# A nanobody on barstar: reading the interface one mutation at a time

The target was the RNase (barnase) inhibitor barstar, from Testudinibacter.

Target sequence: MEIVLNGDNISCETDFYNELCSQNPDFGFYFGRNLSALKDYIGLLDGYTIKWLNHNRSKNKLMGDYDKIINIFLDRNENILKKELGEHRIINLILC

Starting nanobody, numbered straight along the chain: EVQLVESGGGVVQPGGSLRLSCVASRITLSNHFMAWYRQTPGNQRDWLATIFFESYLAYADSVKGRFTVSRDNAKNTVYLQMNSLRPEDTALYYCRDYNNKYWGQGTLVTVSS

Computed backbone of the complex, before any changes:
Amino acid sequence: MEIVLNGDNISCETDFYNELCSQNPDFGFYFGRNLSALKDYIGLLDGYTIKWLNHNRSKNKLMGDYDKIINIFLDRNENILKKELGEHRIINLILC
Amino acid sequence: EVQLVESGGGVVQPGGSLRLSCVASRITLSNHFMAWYRQTPGNQRDWLATIFFESYLAYADSVKGRFTVSRDNAKNTVYLQMNSLRPEDTALYYCRDYNNKYWGQGTLVTVSS
């Protein structure tokens, strides 16, 4: 499964959630669209390929939130690896 | 043909150090999501460390504090610095490129007196 995030459309944290949710219907109505909610829901992206196009444009506009978002993906991958949940669950994050 | 090639393995005494290298042909590894694994006969490959981009690092508890993953994008190379080696670290060590789903061939590390 693949999600493509258009970095040109991501100027703030809210834009990130809009891009993400437009392509992943499984987050549902009650997803809170903040960093804590992303952390709680990140497991629904297990096994996905996430291509973040023009990520440097997003990074420049998101500032510190960019690293926080990236770390949520990486923390999930670390947990998958440490708990031996299966390599197929690794979220394949690709920054273009 | 794409190949990941590990090197730097060898025989060392307990407490010693080795530095492993992983280099690719025909693809760039720059900023790829990369990992080191190791394997003993009859067992699954065990994850040891990951590096993503320049500074997103993670380590298995068994090697944290002793092993350090790093990269040099100009040399298209990912490294594993192994310090305070123990007999239990004896294994075949593999490089993994998650982004392109490649494995290397492995380099043997033997830790014995």

Every structure and every binding outcome described here came out of a computer model; none was measured.

## CDR2 and the helix around L74

Round one made three mutations to the starting nanobody: Y to W at position 56, Y to E at position 59, and Y to E at position 98. The binder's Y56, in CDR2, hydrogen-bonded to the target's D67 and packed against I70 and L74. Y59, also in CDR2, only grazed the target's K82, while Y98, in CDR3, lay against E87. On the matter of these three mutations together, predicted binding suffered badly, and the template stayed as it was. The model settled on no dependable arrangement, so there were no new contacts to read. One possible factor was charge, since E98 would have put a negative group where the tyrosine had met the target's negative E87, but the round could not separate the three.

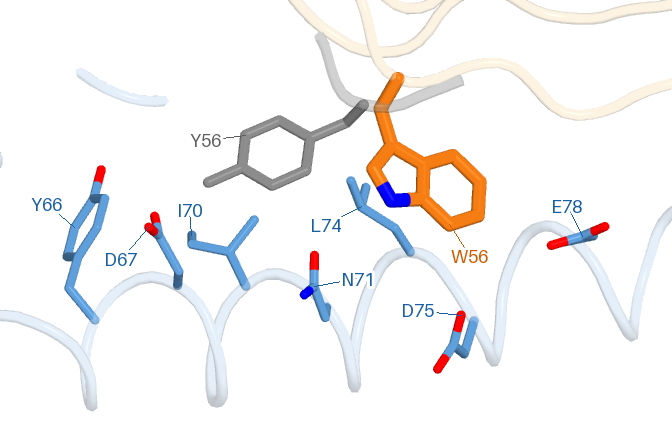
Close-up of Y to W at position 56, with the old side chain in gray, the new one in orange and the target's residues, including D67, I70 and L74, in blue. Each close-up shows one of several predicted models, with close polar atoms joined by dashes; the discussion ignores those that don't recur across predictions.

Round two went back to the template with F to Q at position 33, F to L at position 53, and Y to I at position 59. In CDR1, the binder's F33 packed on the target's N77 and I90. In CDR2, F53 packed on H55 and L95, and Y59 again had only its slight touch on K82. Introduced into the template, the trio produced a predicted loss in binding to the target, so none of it was kept. Q33 now hydrogen-bonded to N77 and to the backbone of I91, L53 held L95 but let go of H55, and I59 just brushed E78 and K82. Elsewhere, the binder's N31 gained a hydrogen bond to the backbone of L95, while N99 lost one to N92. Perhaps the new polar contacts did not repay the lost aromatic packing, though the blame could not be divided.

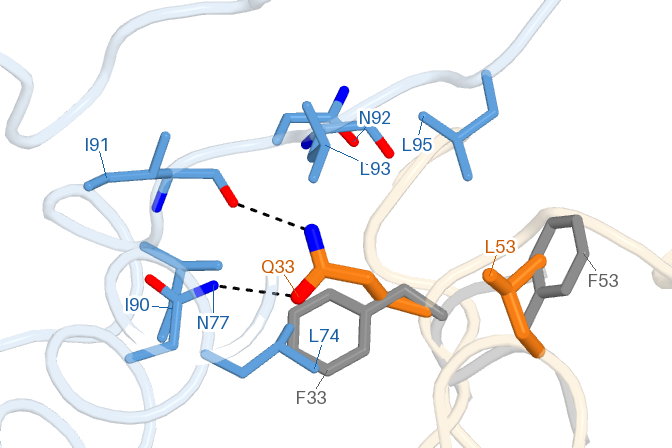
Close-up of F to Q at position 33 and F to L at position 53, with target residues including N77, I90, I91 and L95.

Round three tested position 56 alone, Y to L. The tyrosine still had its hydrogen bond to the target's D67 and its packing on I70 and L74. Assuming the binder acquired this leucine, the complex was expected to be much less stable, and the template was unchanged. L56 packed on L74 only, and the binder's F53 lost its contact with H55. A likely reason is that leucine's side chain cannot hydrogen-bond, so the link to D67 had no replacement.

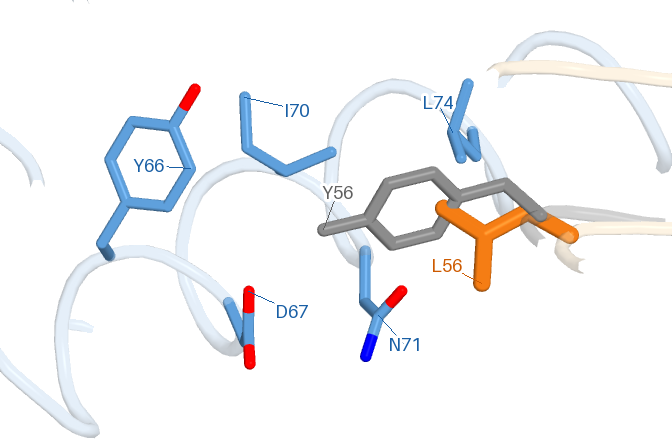
Close-up of Y to L at position 56, with target residues including D67, I70 and L74.

Round four took F to M at position 53, where the phenylalanine packed on the target's H55 and L95. Should this mutation be made, the model said, recognition of the target would improve. M53 therefore joined the template. It kept L95 and gave up H55. Around it, the binder's F33 moved from N77 and I90 to L74, Y98 picked up I90, and Y56 exchanged its hydrogen bond to D67 for one to E78. The gain may have come from this resettling, as methionine itself touched less than phenylalanine had.

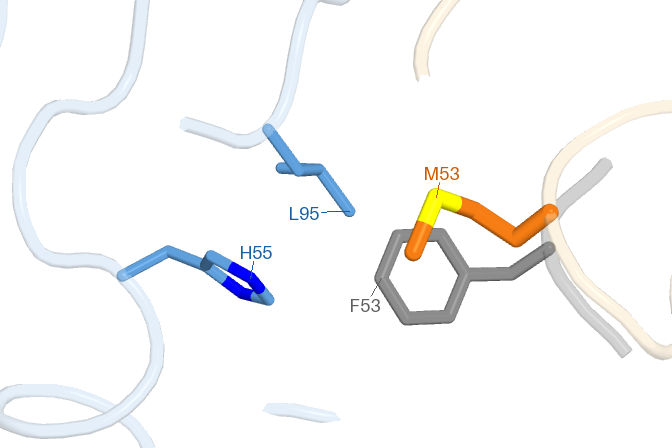
Close-up of F to M at position 53, with the target's H55 and L95.

## The CDR3 tyrosine beside I90

Round five changed Y to Q at position 98. In the new template, this CDR3 tyrosine packed on the target's I90. What the mutation did, basically, was reduce predicted binding, and by a wide margin, so Y98 stayed. Q98 made only glancing contact with L81, E87 and N92, although the binder's R96 now packed on E87. Glutamine is polar and has no aromatic ring, which probably made it a poor partner for an isoleucine.

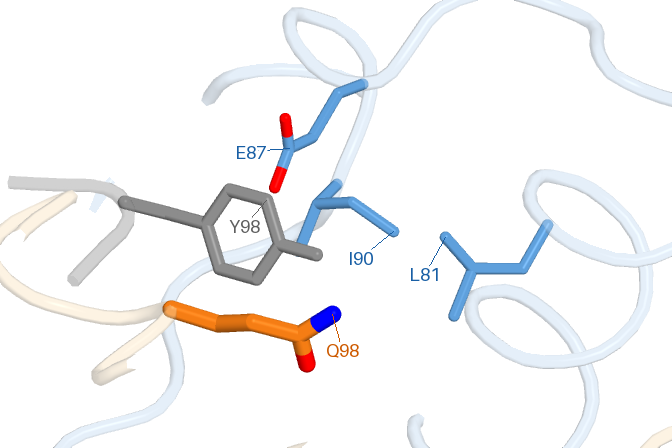
Close-up of Y to Q at position 98, with the target's L81, E87 and I90.

Round six put N in place of the same Y98, again taking away a side chain that packed on I90. On the matter of Y to N at position 98, predicted binding suffered heavily, and the template held. N98 did no more than skim the target's N92. The binder's Y37 gained a hydrogen bond to E87, and Y56 gained packing on I70 and N71 while losing its hydrogen bond to E78. Asparagine, small and polar, probably could not fill the tyrosine's place, and the new contacts nearby did not make up for it.

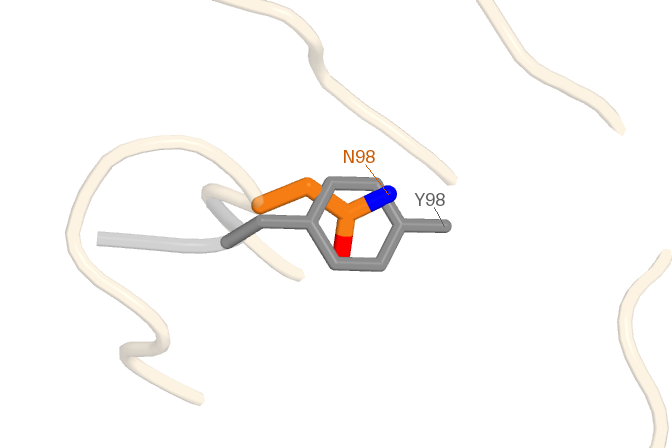
Close-up of Y to N at position 98, with the old binder laid onto the new pose and no target residue close enough to be drawn.

Round seven returned to CDR1 with F to Q at position 33, this time alone. The phenylalanine now packed on the target's L74 and L93. Introduced into the template, the mutation produced a predicted loss in binding to the target, and F33 was retained. Q33 formed a hydrogen bond to N77 in place of that packing. The binder's Y56 went back to hydrogen-bonding D67 instead of E78 and packed on I70 and N71, while N99 lost its hydrogen bond to N92. The simplest inference is that a polar side chain suited the leucines poorly.

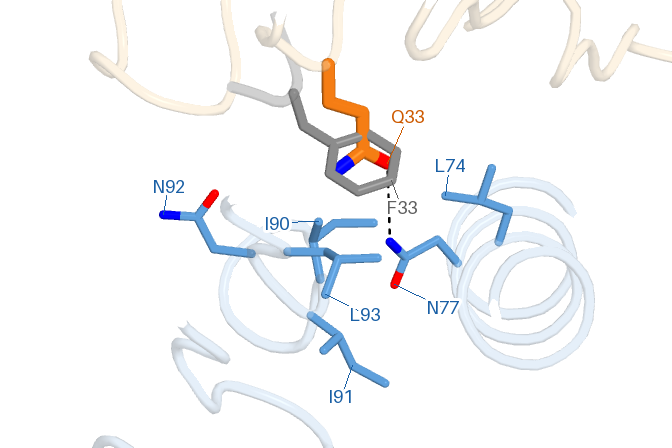
Close-up of F to Q at position 33, with target residues including L74, N77 and L93.

Round eight tried Y to T at position 98, where the tyrosine still packed on I90. Assuming the binder acquired this threonine, the complex was expected to be far less stable, so the template did not change. T98 had no lasting contact with the target. The binder's F52 shifted from L74 to I70, Y56 gave up L74 and E78 for a hydrogen bond to D67, and the binder's D46 came near the target's E84, two negative charges together. Threonine was probably too small, and without a ring, to replace the tyrosine's packing.

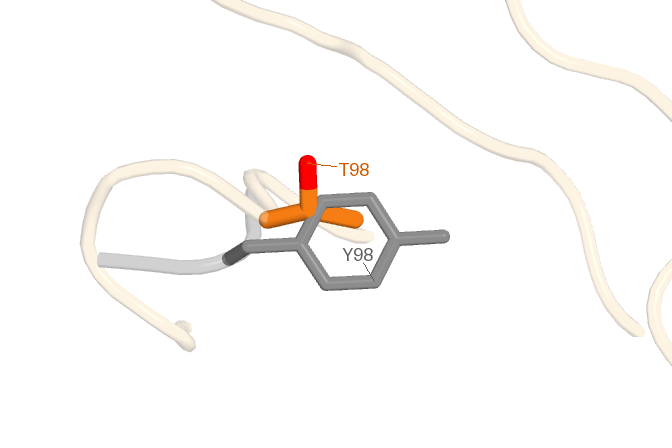
Close-up of Y to T at position 98, with the old binder laid onto the new pose and no target residue close enough to be drawn.

## CDR2 again, from position 53 to position 58

Round nine changed Y to V at position 56. In this template, the tyrosine packed on the target's L74 and hydrogen-bonded to E78. Should this mutation be made, recognition of the target was predicted to improve, and V56 was carried forward beside M53. The valine itself had no steady contact. Instead, the binder's L57 packed on L74 and N77, T50 packed on L81, and M53 came away from L95. Perhaps L57 took over some of the greasy packing on L74, but the contacts explain the gain only in part. They do show that a tyrosine at 56 was not indispensable once the template had changed.

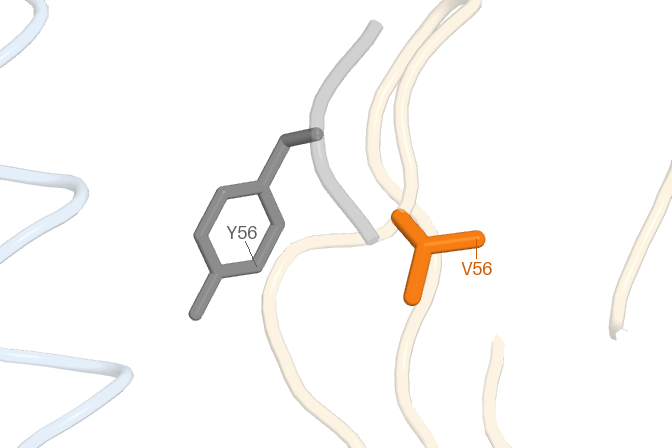
Close-up of Y to V at position 56, with the old binder laid onto the new pose and no target residue close enough to be drawn.

Round ten replaced A with Q at position 58, a CDR2 alanine packed on the target's E78. What this did, basically, was cut predicted binding sharply, and A58 stayed. The model gave no trustworthy placement for Q58. Glutamine is much larger than alanine, so crowding is a fair guess.

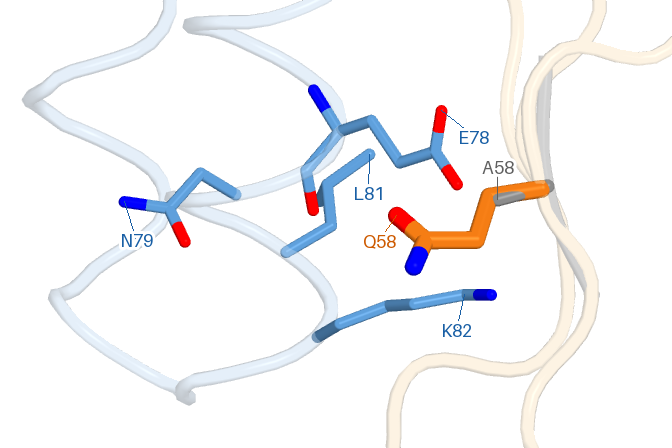
Close-up of A to Q at position 58, with the variant laid onto the earlier design's pose and the target's E78, N79, L81 and K82.

Round eleven asked about another aromatic at position 98, Y to W, with the tyrosine still against I90. On the matter of this mutation, predicted binding suffered severely, and the template kept its tyrosine. Again, no reliable pose emerged. Tryptophan has a ring too, so aromaticity alone was evidently not enough; its greater bulk may have been the trouble.

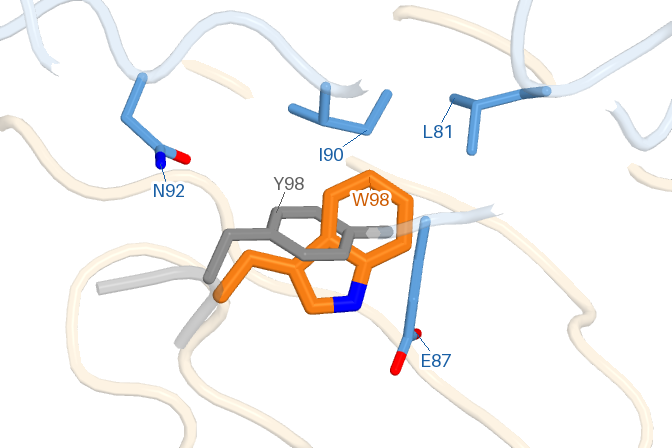
Close-up of Y to W at position 98, with the target's L81, E87, I90 and N92.

Round twelve combined M to F at position 53, V to R at position 56, and N to G at position 99. Neither M53 nor V56 had a steady contact beforehand, and N99, in CDR3, merely touched the target's T49, N92 and I94. Introduced into the template, the three produced a predicted gain in binding to the target, and all three were carried forward. F53 packed on I70, L74, L93 and L95. R56 formed salt bridges with D75 and E78, hydrogen-bonded to N71, and packed on L74 and D75. G99 kept a faint touch on N92. Elsewhere, the binder's N31 gained packing and a backbone-to-backbone hydrogen bond with L95, and F33 reached N92; T50 lost L81, and F52 lost L93 and L95. Positive arginine beside two acids is an appealing explanation, but this round could not share out the credit.

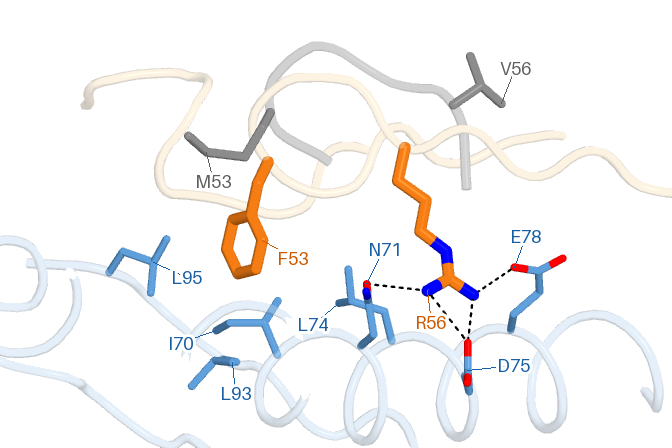
Close-up of V to R at position 56 and M to F at position 53, with the old binder laid onto the new pose and target residues including L74, D75, E78 and L95.

## CDR1, CDR3 and the strand at L95

Round thirteen made F to L at position 33, F to P at position 52, and Y to E at position 98. The binder's F33 packed on the target's L74, I90, N92 and L93, F52 on L74 and N77, and Y98 on E87, I90 and N92. Assuming the binder acquired all three, the complex was expected to be much less stable, and the template stood. The model could not place the new side chains with confidence. Negative E98 near negative E87 may have contributed, but the three were not tested apart.

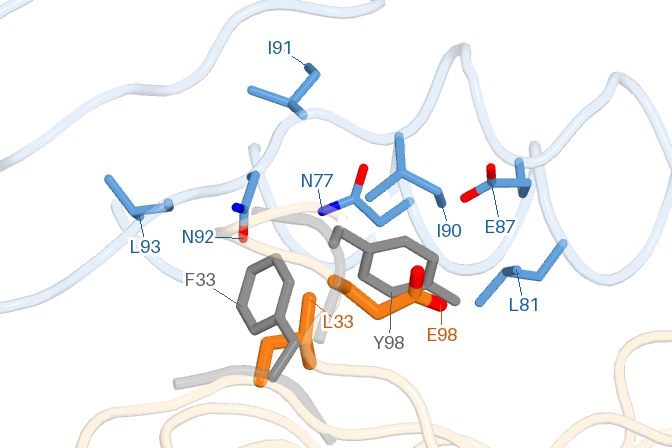
Close-up of F to L at position 33 and Y to E at position 98, with the variant laid onto the earlier design's pose and target residues including L81, E87, I90 and L93.

Round fourteen changed N to L at position 31 in CDR1. The asparagine packed on the target's L95 and shared a backbone-to-backbone hydrogen bond with it. Should this mutation be made, recognition was predicted to continue essentially unaltered, so the template kept N31. L31 had the same packing and the same backbone bond. That bond does not involve the side chain, which probably explains the tolerance.

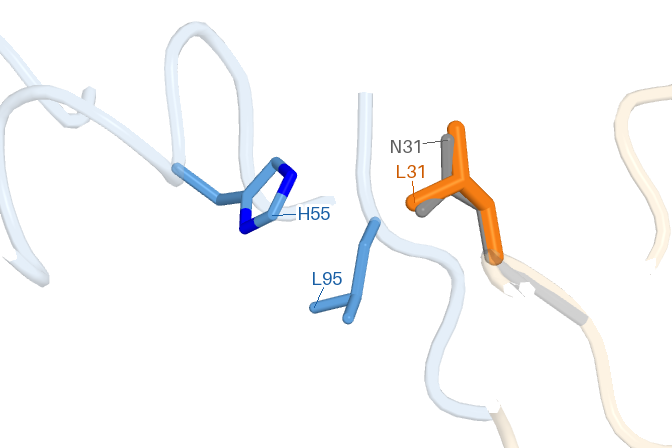
Close-up of N to L at position 31, with the target's H55 and L95.

Round fifteen tested R to K at position 56, leaving the positive charge in place. R56 had its salt bridges with D75 and E78, its hydrogen bond to N71, and its packing on L74 and D75. What the mutation did, basically, was reduce predicted binding, and R56 remained. K56 kept both salt bridges and packed on L74 and E78, but the bond to N71 was gone. The binder's Y37 gained a hydrogen bond to E87, while its K64 came close to the target's K82, like charge to like. Charge alone apparently did not replace everything arginine offered.

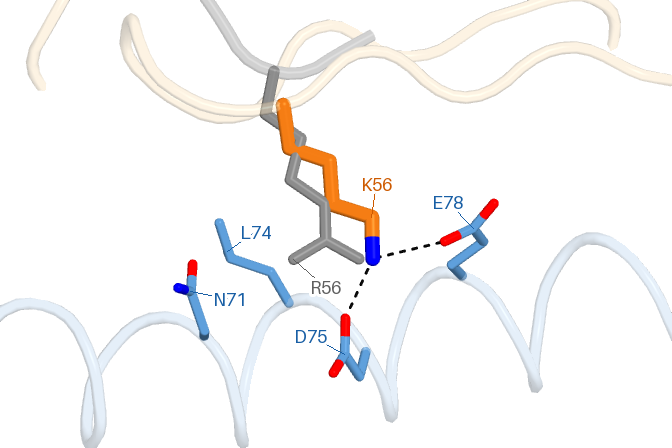
Close-up of R to K at position 56, with the target's N71, L74, D75 and E78.

Round sixteen joined H to N at position 32, F to Y at position 33, and Y to F at position 98. In CDR1, H32 packed on the target's I94; F33 and Y98 had the same broad packing as in round thirteen. On the matter of this trio, predicted binding suffered greatly, and none of it was adopted. N32 lost its steady contact. Y33 packed on L74 and I90 and hydrogen-bonded to N77 and to the backbones of I91 and L93, while F98 kept only I90. The binder's N31 also lost L95. The lost packing may have outweighed the new hydrogen bonds, but no single mutation could be held responsible.

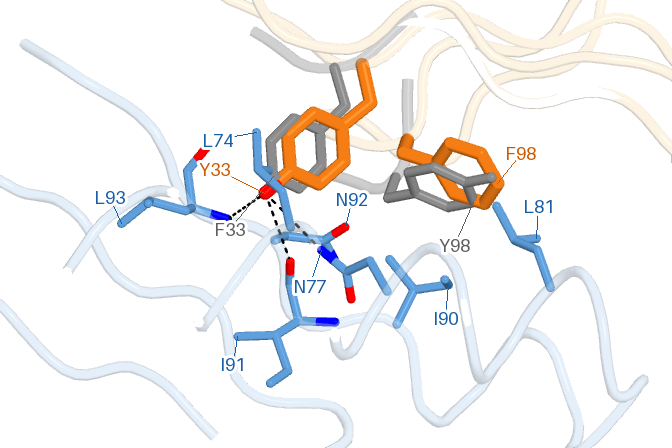
Close-up of F to Y at position 33 and Y to F at position 98, with target residues including L74, N77, I90 and L93.

## The whole interface, and what it asks for

The best design overall was the one from round twelve, predicted to bind far better than the start. It differed from the start by R56 and G99, with phenylalanine back at position 53.

Best design: EVQLVESGGGVVQPGGSLRLSCVASRITLSNHFMAWYRQTPGNQRDWLATIFFESRLAYADSVKGRFTVSRDNAKNTVYLQMNSLRPEDTALYYCRDYGNKYWGQGTLVTVSS

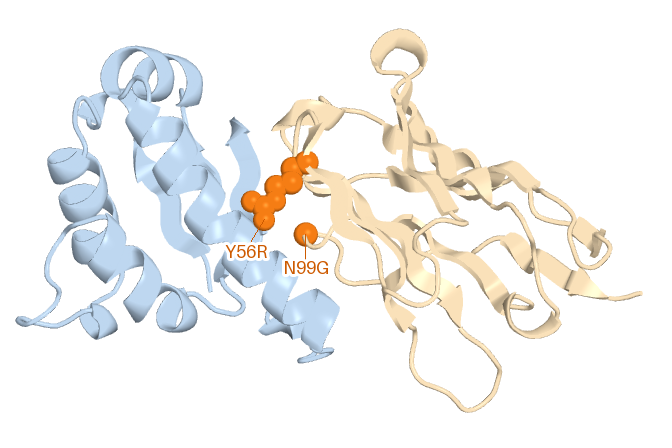
The whole final complex, with the target in pale blue, the binder in pale orange, and the side chains that differ from the start as orange spheres.

So what did the predictions favor against this target? At position 98, they favored tyrosine, set against the target's E87, I90 and N92. Glutamine, asparagine, threonine and tryptophan each failed there alone; glutamate and phenylalanine did poorly only in company, so their own effects remain open.

At position 33, they favored phenylalanine against L74, I90 and L93. Glutamine lost ground by itself, whereas leucine and tyrosine were tried only in losing combinations. Position 53 wanted a hydrophobic side chain, but the choice between phenylalanine and methionine depended on the rest of the template.

Position 56 depended on its surroundings too. In the best design, arginine suited the acidic pair D75 and E78, and it outdid lysine there. Position 58 favored small alanine over glutamine. Position 31 accepted asparagine or leucine, and the value of glycine at 99 was never isolated.

R96 held a salt bridge to E87 in the best design, a sensible contact to keep, though it was never tested. The things to avoid were polar replacements for the aromatics at 33 and 98, and extra bulk at 58. More cautiously, avoid negative charge near E87 and positive charge near K82.